# Designing a minibinder against a recombinase, variant by variant

The target is a resolvase/invertase-type recombinase catalytic domain-containing protein from Alphaproteobacteria.

Target sequence: MAPEHPKSGTTWGYILSAKGRPPAKRQRQDISLHGVVEQVWWDQFEGRTTRPRKHLIQREQLLLALGPGDKVVVAAPECLGLSKSDANWFLTELANREALLLVIAGTIVVDPGGSTRDLAAAVGRFQNKLRT

Starting minibinder: SAERERIADRIESIAQELAALVYADDPISRFDYRDPSDRGTPEYDILYYFNLGMQFASAALSLPPDADPAEFASLTAEFLEAADAFRRLFRALQ

Backbone model:
Amino acid sequence: MAPEHPKSGTTWGYILSAKGRPPAKRQRQDISLHGVVEQVWWDQFEGRTTRPRKHLIQREQLLLALGPGDKVVVAAPECLGLSKSDANWFLTELANREALLLVIAGTIVVDPGGSTRDLAAAVGRFQNKLRT
Amino acid sequence: SAERERIADRIESIAQELAALVYADDPISRFDYRDPSDRGTPEYDILYYFNLGMQFASAALSLPPDADPAEFASLTAEFLEAADAFRRLFRALQ
């Protein structure tokens, strides 16, 4: 049985803990400072993958829970996904669902359909810095 | 509270340990627990309990600071049960 969806305008948090990203505790604390969220969805990832949508299962559950006008709060751009294309996909899915996005680092609020290019590029630059 | 934060730190540490085991073992990390074609293998069950644990961990850590301590304790217990099931299955697979 799928849980009842909260009313439109619900705020959710998302945590992606992976190499080079802030520790999950730090992300949770940062999200908490922005206010009460209905739930924080948390993916703990290790290693490498060419199939991030298969492995970031809590992110998939978050997408299923979203309603129009909901807000997703994320600690930093690098926590949107495991690569530039993965982050861009997630941003596209948020826009398709008419959800708002707040990225705490950089204090960026993105409306549905707003420019997501800069955020995906930031994830890409982050990934490049992790290369040896 | 300090006790709740200490338990939250332990939840986060355990979740990281389980993730490291899942993603170090290629047969387990190849499964998607939501895919019916993957049912019936020990690796599926291990991944199932990992994801169930993450769901309970996420719920526990989402509770507001003034939430009923019994609710936090209950979600923590569910997380630990899932983690124990994971560990038993993972060891049996070795």

All structures and binding effects here are computed estimates, untested by experiment.

## The binder's loop and its flanking helices

The first variant combines Tyr23Thr and Phe31Val. Binder Tyr23, on the first helix, lies against target Phe45, Glu46 and His55 and hydrogen-bonds to the His55 backbone, while Phe31, in the binder's loop, grazes target Lys54. With both mutations, the complex is predicted to be more stable, and this becomes the current lead. Thr23 touches target Glu46 and hydrogen-bonds to its backbone, and binder Ser58 gains contacts with target Val40 and Trp42. Smaller side chains may let the binder settle differently, though neither mutation can claim the credit alone.

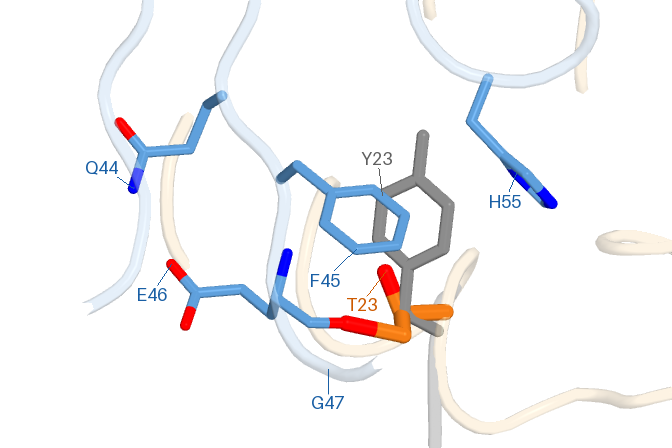
Tyr23Thr near target Phe45, Glu46 and His55, with the old side chain gray, the new one orange and target residues blue. Throughout, dashed lines are the polar contacts of just the one model drawn; the text goes by what most predictions agree on, which may be fewer bonds.

Asn51Phe changes a second-helix residue that touches target Ile57 and hydrogen-bonds to Gln58. Predicted affinity falls sharply, and the binder cannot be placed reliably. A phenyl ring cannot make the amide's hydrogen bonds and is probably too bulky here.

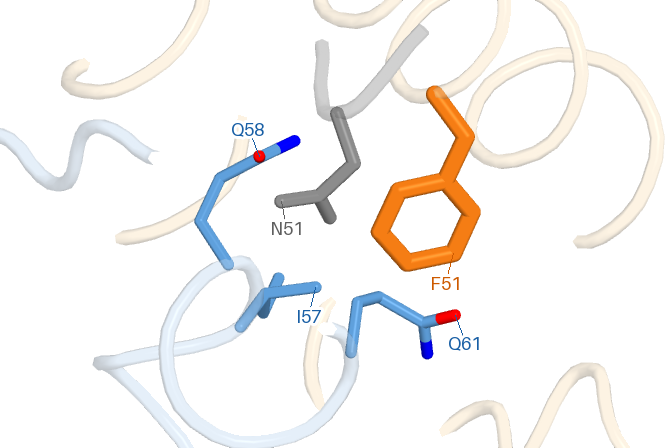
Asn51Phe beside target Ile57, Gln58 and Gln61.

Next come Ala19Lys and Gln55Glu. On the binder's first helix, Ala19 rests against target Gln44; on its second, Gln55 skims target Trp41, Gln58 and Gln61. Set against the current lead, this variant is predicted to bind far more weakly. No dependable arrangement emerges, perhaps because lysine crowds a close contact or the new charges suit this surface poorly.

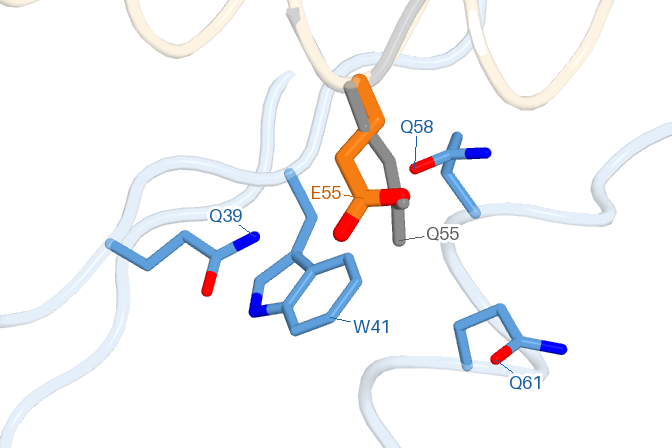
Gln55Glu, overlaid on the earlier pose, near target Trp41, Gln58 and Gln61.

Tyr33Met and Ala57Ser alter the binder loop's contact with target Ile57 and the second helix's contact with target Trp42, respectively. The predicted verdict is much worse binding, with no trustworthy placement. Losing a ring against isoleucine or putting a hydroxyl against tryptophan could each weaken nonpolar packing.

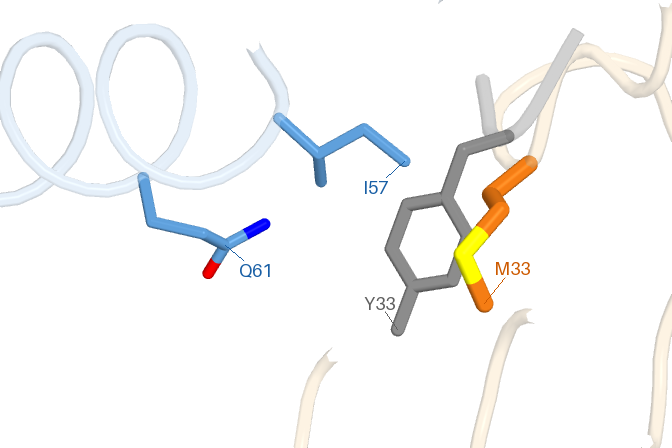
Tyr33Met, overlaid on the earlier pose, beside target Ile57 and Gln61.

Glu12Leu comes paired with Thr23Tyr. Binder Glu12 hydrogen-bonds to the backbone of target Lys25 and leans on Trp42, while binder Thr23 engages target Glu46. The computed effect is strongly negative, and the binding geometry is uncertain. Since the starting design accommodates Tyr23, suspicion falls on losing glutamate's hydrogen bond, although that change is not isolated.

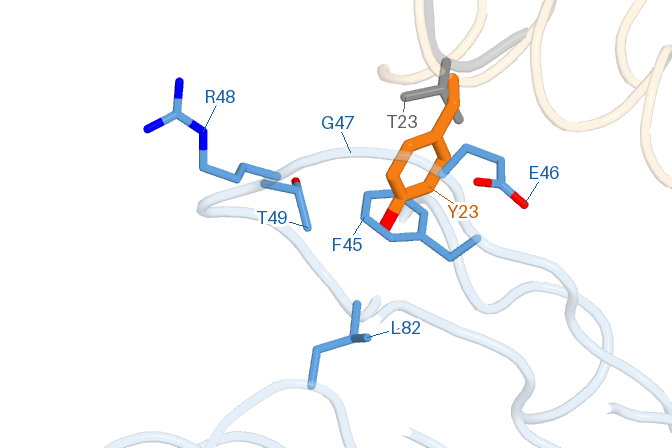
Thr23Tyr, overlaid on the earlier pose, near target Phe45, Glu46 and Gly47.

## The loop facing target Lys54 and Ile57

Val31Glu puts a charge on a binder loop residue that only brushes target Lys54. With this mutation, the complex is expected to be less stable. Glu31 finds no lasting partner, and binder Asp32 and Tyr33 lose their hold on target Lys54 and Ile57, despite some new contacts from the second helix. An extra acid beside Asp32 may unsettle the loop: a nearby lysine does not guarantee a salt bridge.

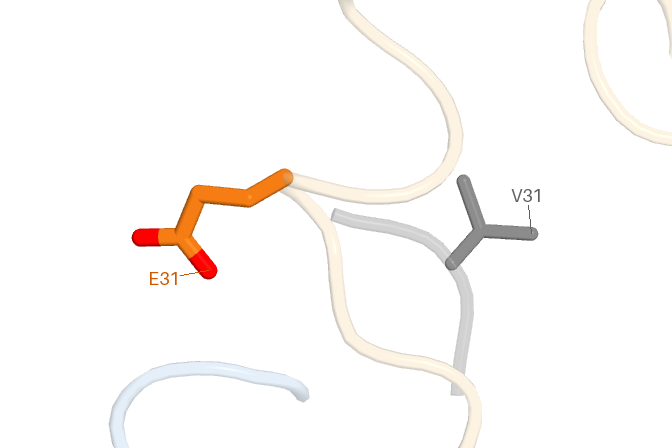
Val31Glu, with the old binder overlaid on the new pose and no target residue close enough to draw.

Arg34Phe modifies the binder's loop where arginine makes only glancing contact with target Arg53 and Glu60. Predicted affinity rises greatly, and the variant becomes the current lead. Phe34 nestles against target Ile57, Glu60, Gln61 and Leu64. The ring probably covers a greasy patch formed by isoleucine, leucine and the carbon stems of their polar neighbors, a surface ill suited to arginine's charged tip.

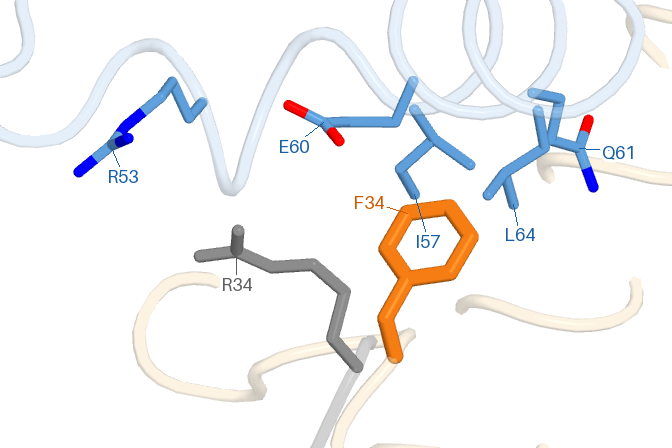
Arg34Phe among target Arg53, Ile57, Glu60, Gln61 and Leu64.

Next door, Tyr33Gln replaces the binder ring that lies on target Ile57. Compared with the current lead, this is modelled as a far weaker binder. Gln33 makes no sustained contact, the binder shifts, and its Phe34 loses touch with target Glu60. Tyrosine therefore seems both to cover Ile57 and to position the loop, which also fits the earlier Tyr33Met pairing.

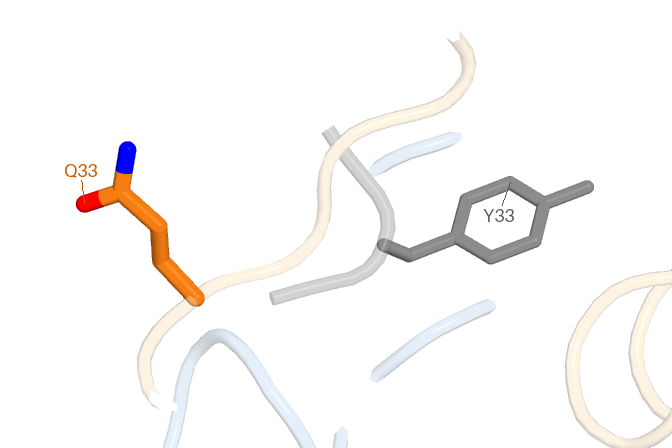
Tyr33Gln, with the old binder overlaid on the new pose and no target residue within drawing range.

## The second helix, from target Val40 to Gln58

Ser62Asp changes a binder residue resting against target Val40. The prediction is essentially no difference, so serine stays. Asp62 keeps that contact and adds a salt bridge to target Arg28. The attraction may only repay the cost of stripping water from the charges.

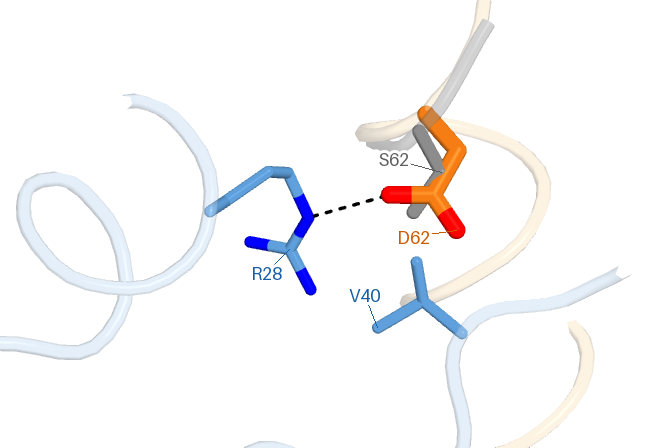
Ser62Asp beside target Arg28 and Val40.

Asn51Ser and Phe56Leu both lie on the binder's second helix. Asn51 touches target Ile57 and hydrogen-bonds to Gln58 and Gln61, whereas binder Phe56 has no regular target partner. The computed outcome is positive for binding, and both mutations enter the current lead. Ser51 hydrogen-bonds to target Gln58 through side chain and backbone. Binder Asp26 and Ile28 gain contacts with target His55 and Lys54, respectively, while contacts with target Glu46 lapse. A compact polar residue may fit position 51 more closely, but Leu56 could also contribute indirectly.

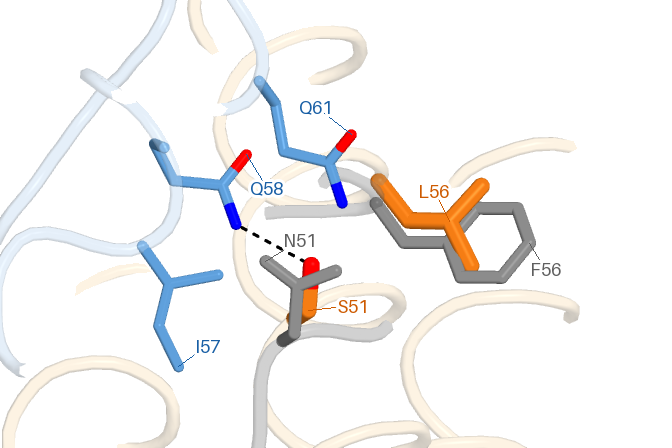
Asn51Ser and Phe56Leu, with target Ile57, Gln58 and Gln61.

## Around target Trp42, Gln44 and His55

Ile28Glu and Leu61Ala replace nonpolar binder residues: Ile28 in the loop meets target Lys54 and His55, and Leu61 on the second helix covers target Arg28 and Trp42. Given this pair, the complex is predicted to be much less stable, with no clear binding mode. Alanine likely leaves the tryptophan less covered, and glutamate may be a poor substitute for isoleucine's packing.

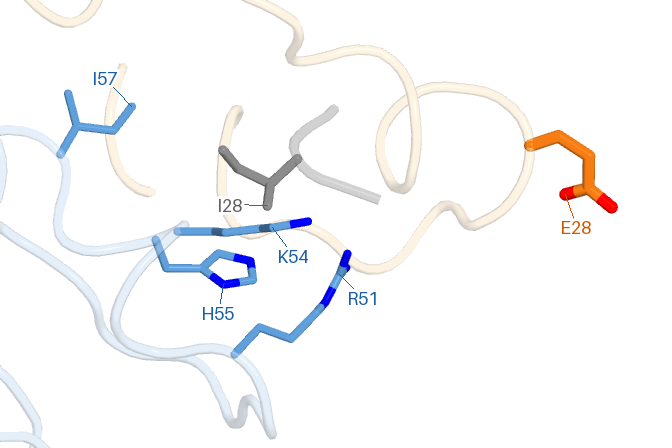
Ile28Glu, overlaid on the earlier pose, near target Arg51, Lys54, His55 and Ile57.

Ala19Tyr and Asp32Ser modify the binder where it touches target Gln44 and Lys54, respectively. Modelled affinity drops steeply. Tyr19 still touches Gln44 and even hydrogen-bonds to its backbone, but binder Ser32 disengages, and the recently gained contacts from binder Asp26 and Ile28 disappear. The large ring may prop the interface open, or the loop may need its aspartate.

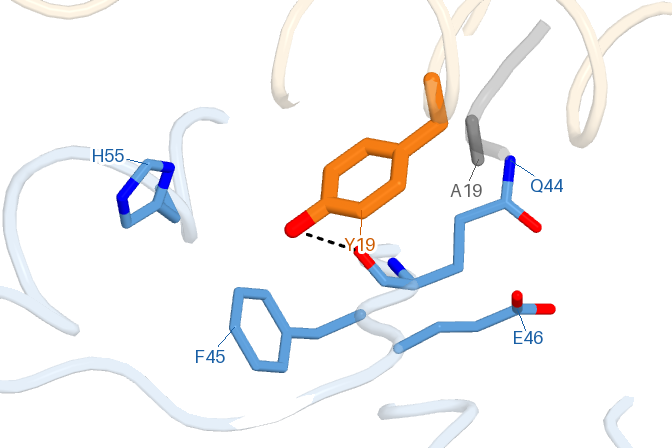
Ala19Tyr near target Gln44, Phe45, Glu46 and His55.

Asp26Glu lengthens the binder loop residue that hydrogen-bonds to target His55, and Met54Pro replaces a second-helix side chain lying across target Trp42 and Gln58. Against the current lead, the variant is expected to bind far more weakly, and its placement is unresolved. Proline is the likelier cause, since it disrupts helices and lacks methionine's reach, but the pairing leaves this open.

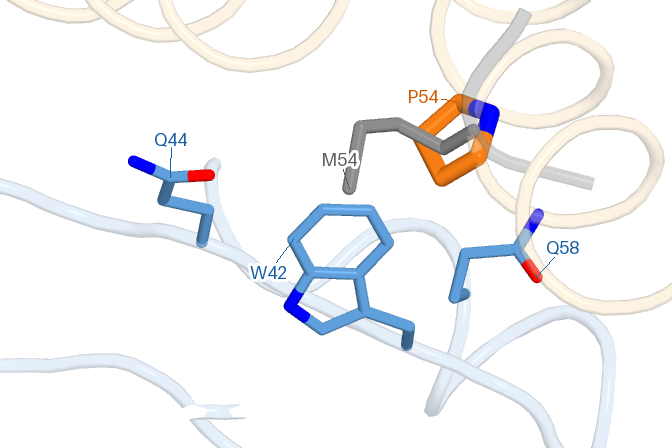
Met54Pro beside target Trp42, Gln44 and Gln58.

Leu47Met swaps a residue on the binder's second helix that just reaches target Ile57. The predicted call is about even, and leucine is retained. Methionine makes the same faint contact, suggesting that this peripheral position tolerates similar nonpolar side chains.

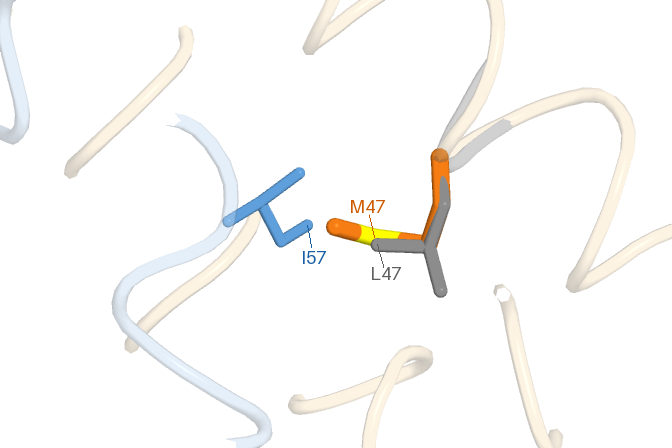
Leu47Met near target Ile57.

Ala19His and Ser51Leu enlarge the binder residues that touch target Gln44 and hydrogen-bond to target Gln58, respectively. The computed result is strongly unfavorable, with no convincing docked structure. Either could cause crowding, and leucine also gives up serine's hydroxyl, echoing the loss of polarity in Asn51Phe.

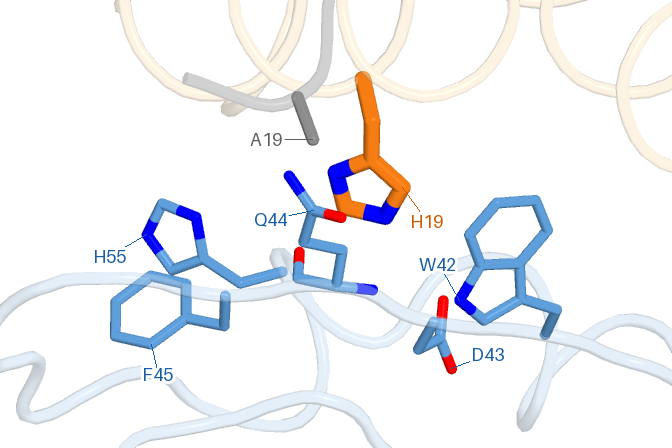
Ala19His near target Trp42, Gln44, Phe45 and His55.

Ala57Trp and Ser58Glu change neighbors on the binder's second helix that both sit against target Trp42. Ser58 also hydrogen-bonds to target Arg28 and the Val40 backbone. With these mutations, the complex is expected to be far less stable, and its geometry is in doubt. The helix probably runs too close to the target strand to accommodate these larger side chains.

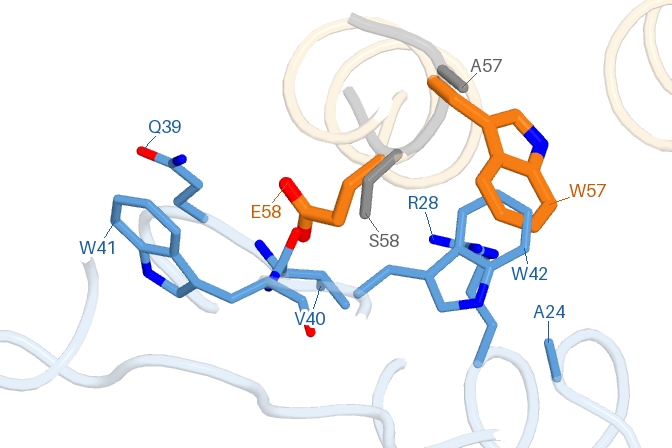
Ala57Trp and Ser58Glu, overlaid on the earlier pose, near target Arg28, Val40 and Trp42.

## The whole interface

The best design overall carries Tyr23Thr, Phe31Val, Arg34Phe, Asn51Ser and Phe56Leu. It is predicted to bind far better than the start, with a confidently modelled interface.

Final sequence: SAERERIADRIESIAQELAALVTADDPISRVDYFDPSDRGTPEYDILYYFSLGMQLASAALSLPPDADPAEFASLTAEFLEAADAFRRLFRALQ

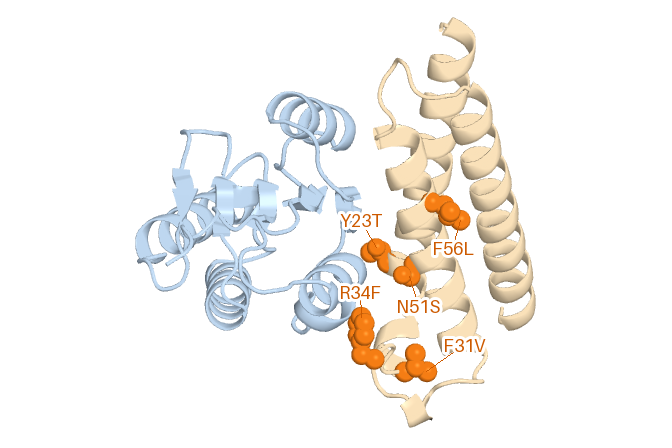
The final complex, with the target pale blue, the binder pale orange and side chains that differ from the start as orange spheres.

The predictions favor a binder that covers two nonpolar areas. Target Trp42 is surrounded by binder Glu12, Ala15, Gln16, Met54, Ala57, Ser58 and Leu61. The patch around target Ile57 takes aromatic rings at binder positions 33 and 34, the clearest preferences because single mutations isolate both.

Around these areas, the models favor small polar residues at binder positions 51 and 58, hydrogen-bonding to target Gln58 and to Arg28 and Val40, respectively. They also favor keeping binder Asp26, Ile28 and Asp32 against target Lys54 and His55.

The changes to avoid are bulk at binder positions 19, 51, 57 and 58, proline at 54, glutamate at 31, and the loss of Glu12 or Leu61, although much of that evidence comes from paired mutations. On this target, covering a nonpolar patch is predicted to pay off more than adding a salt bridge at the edge.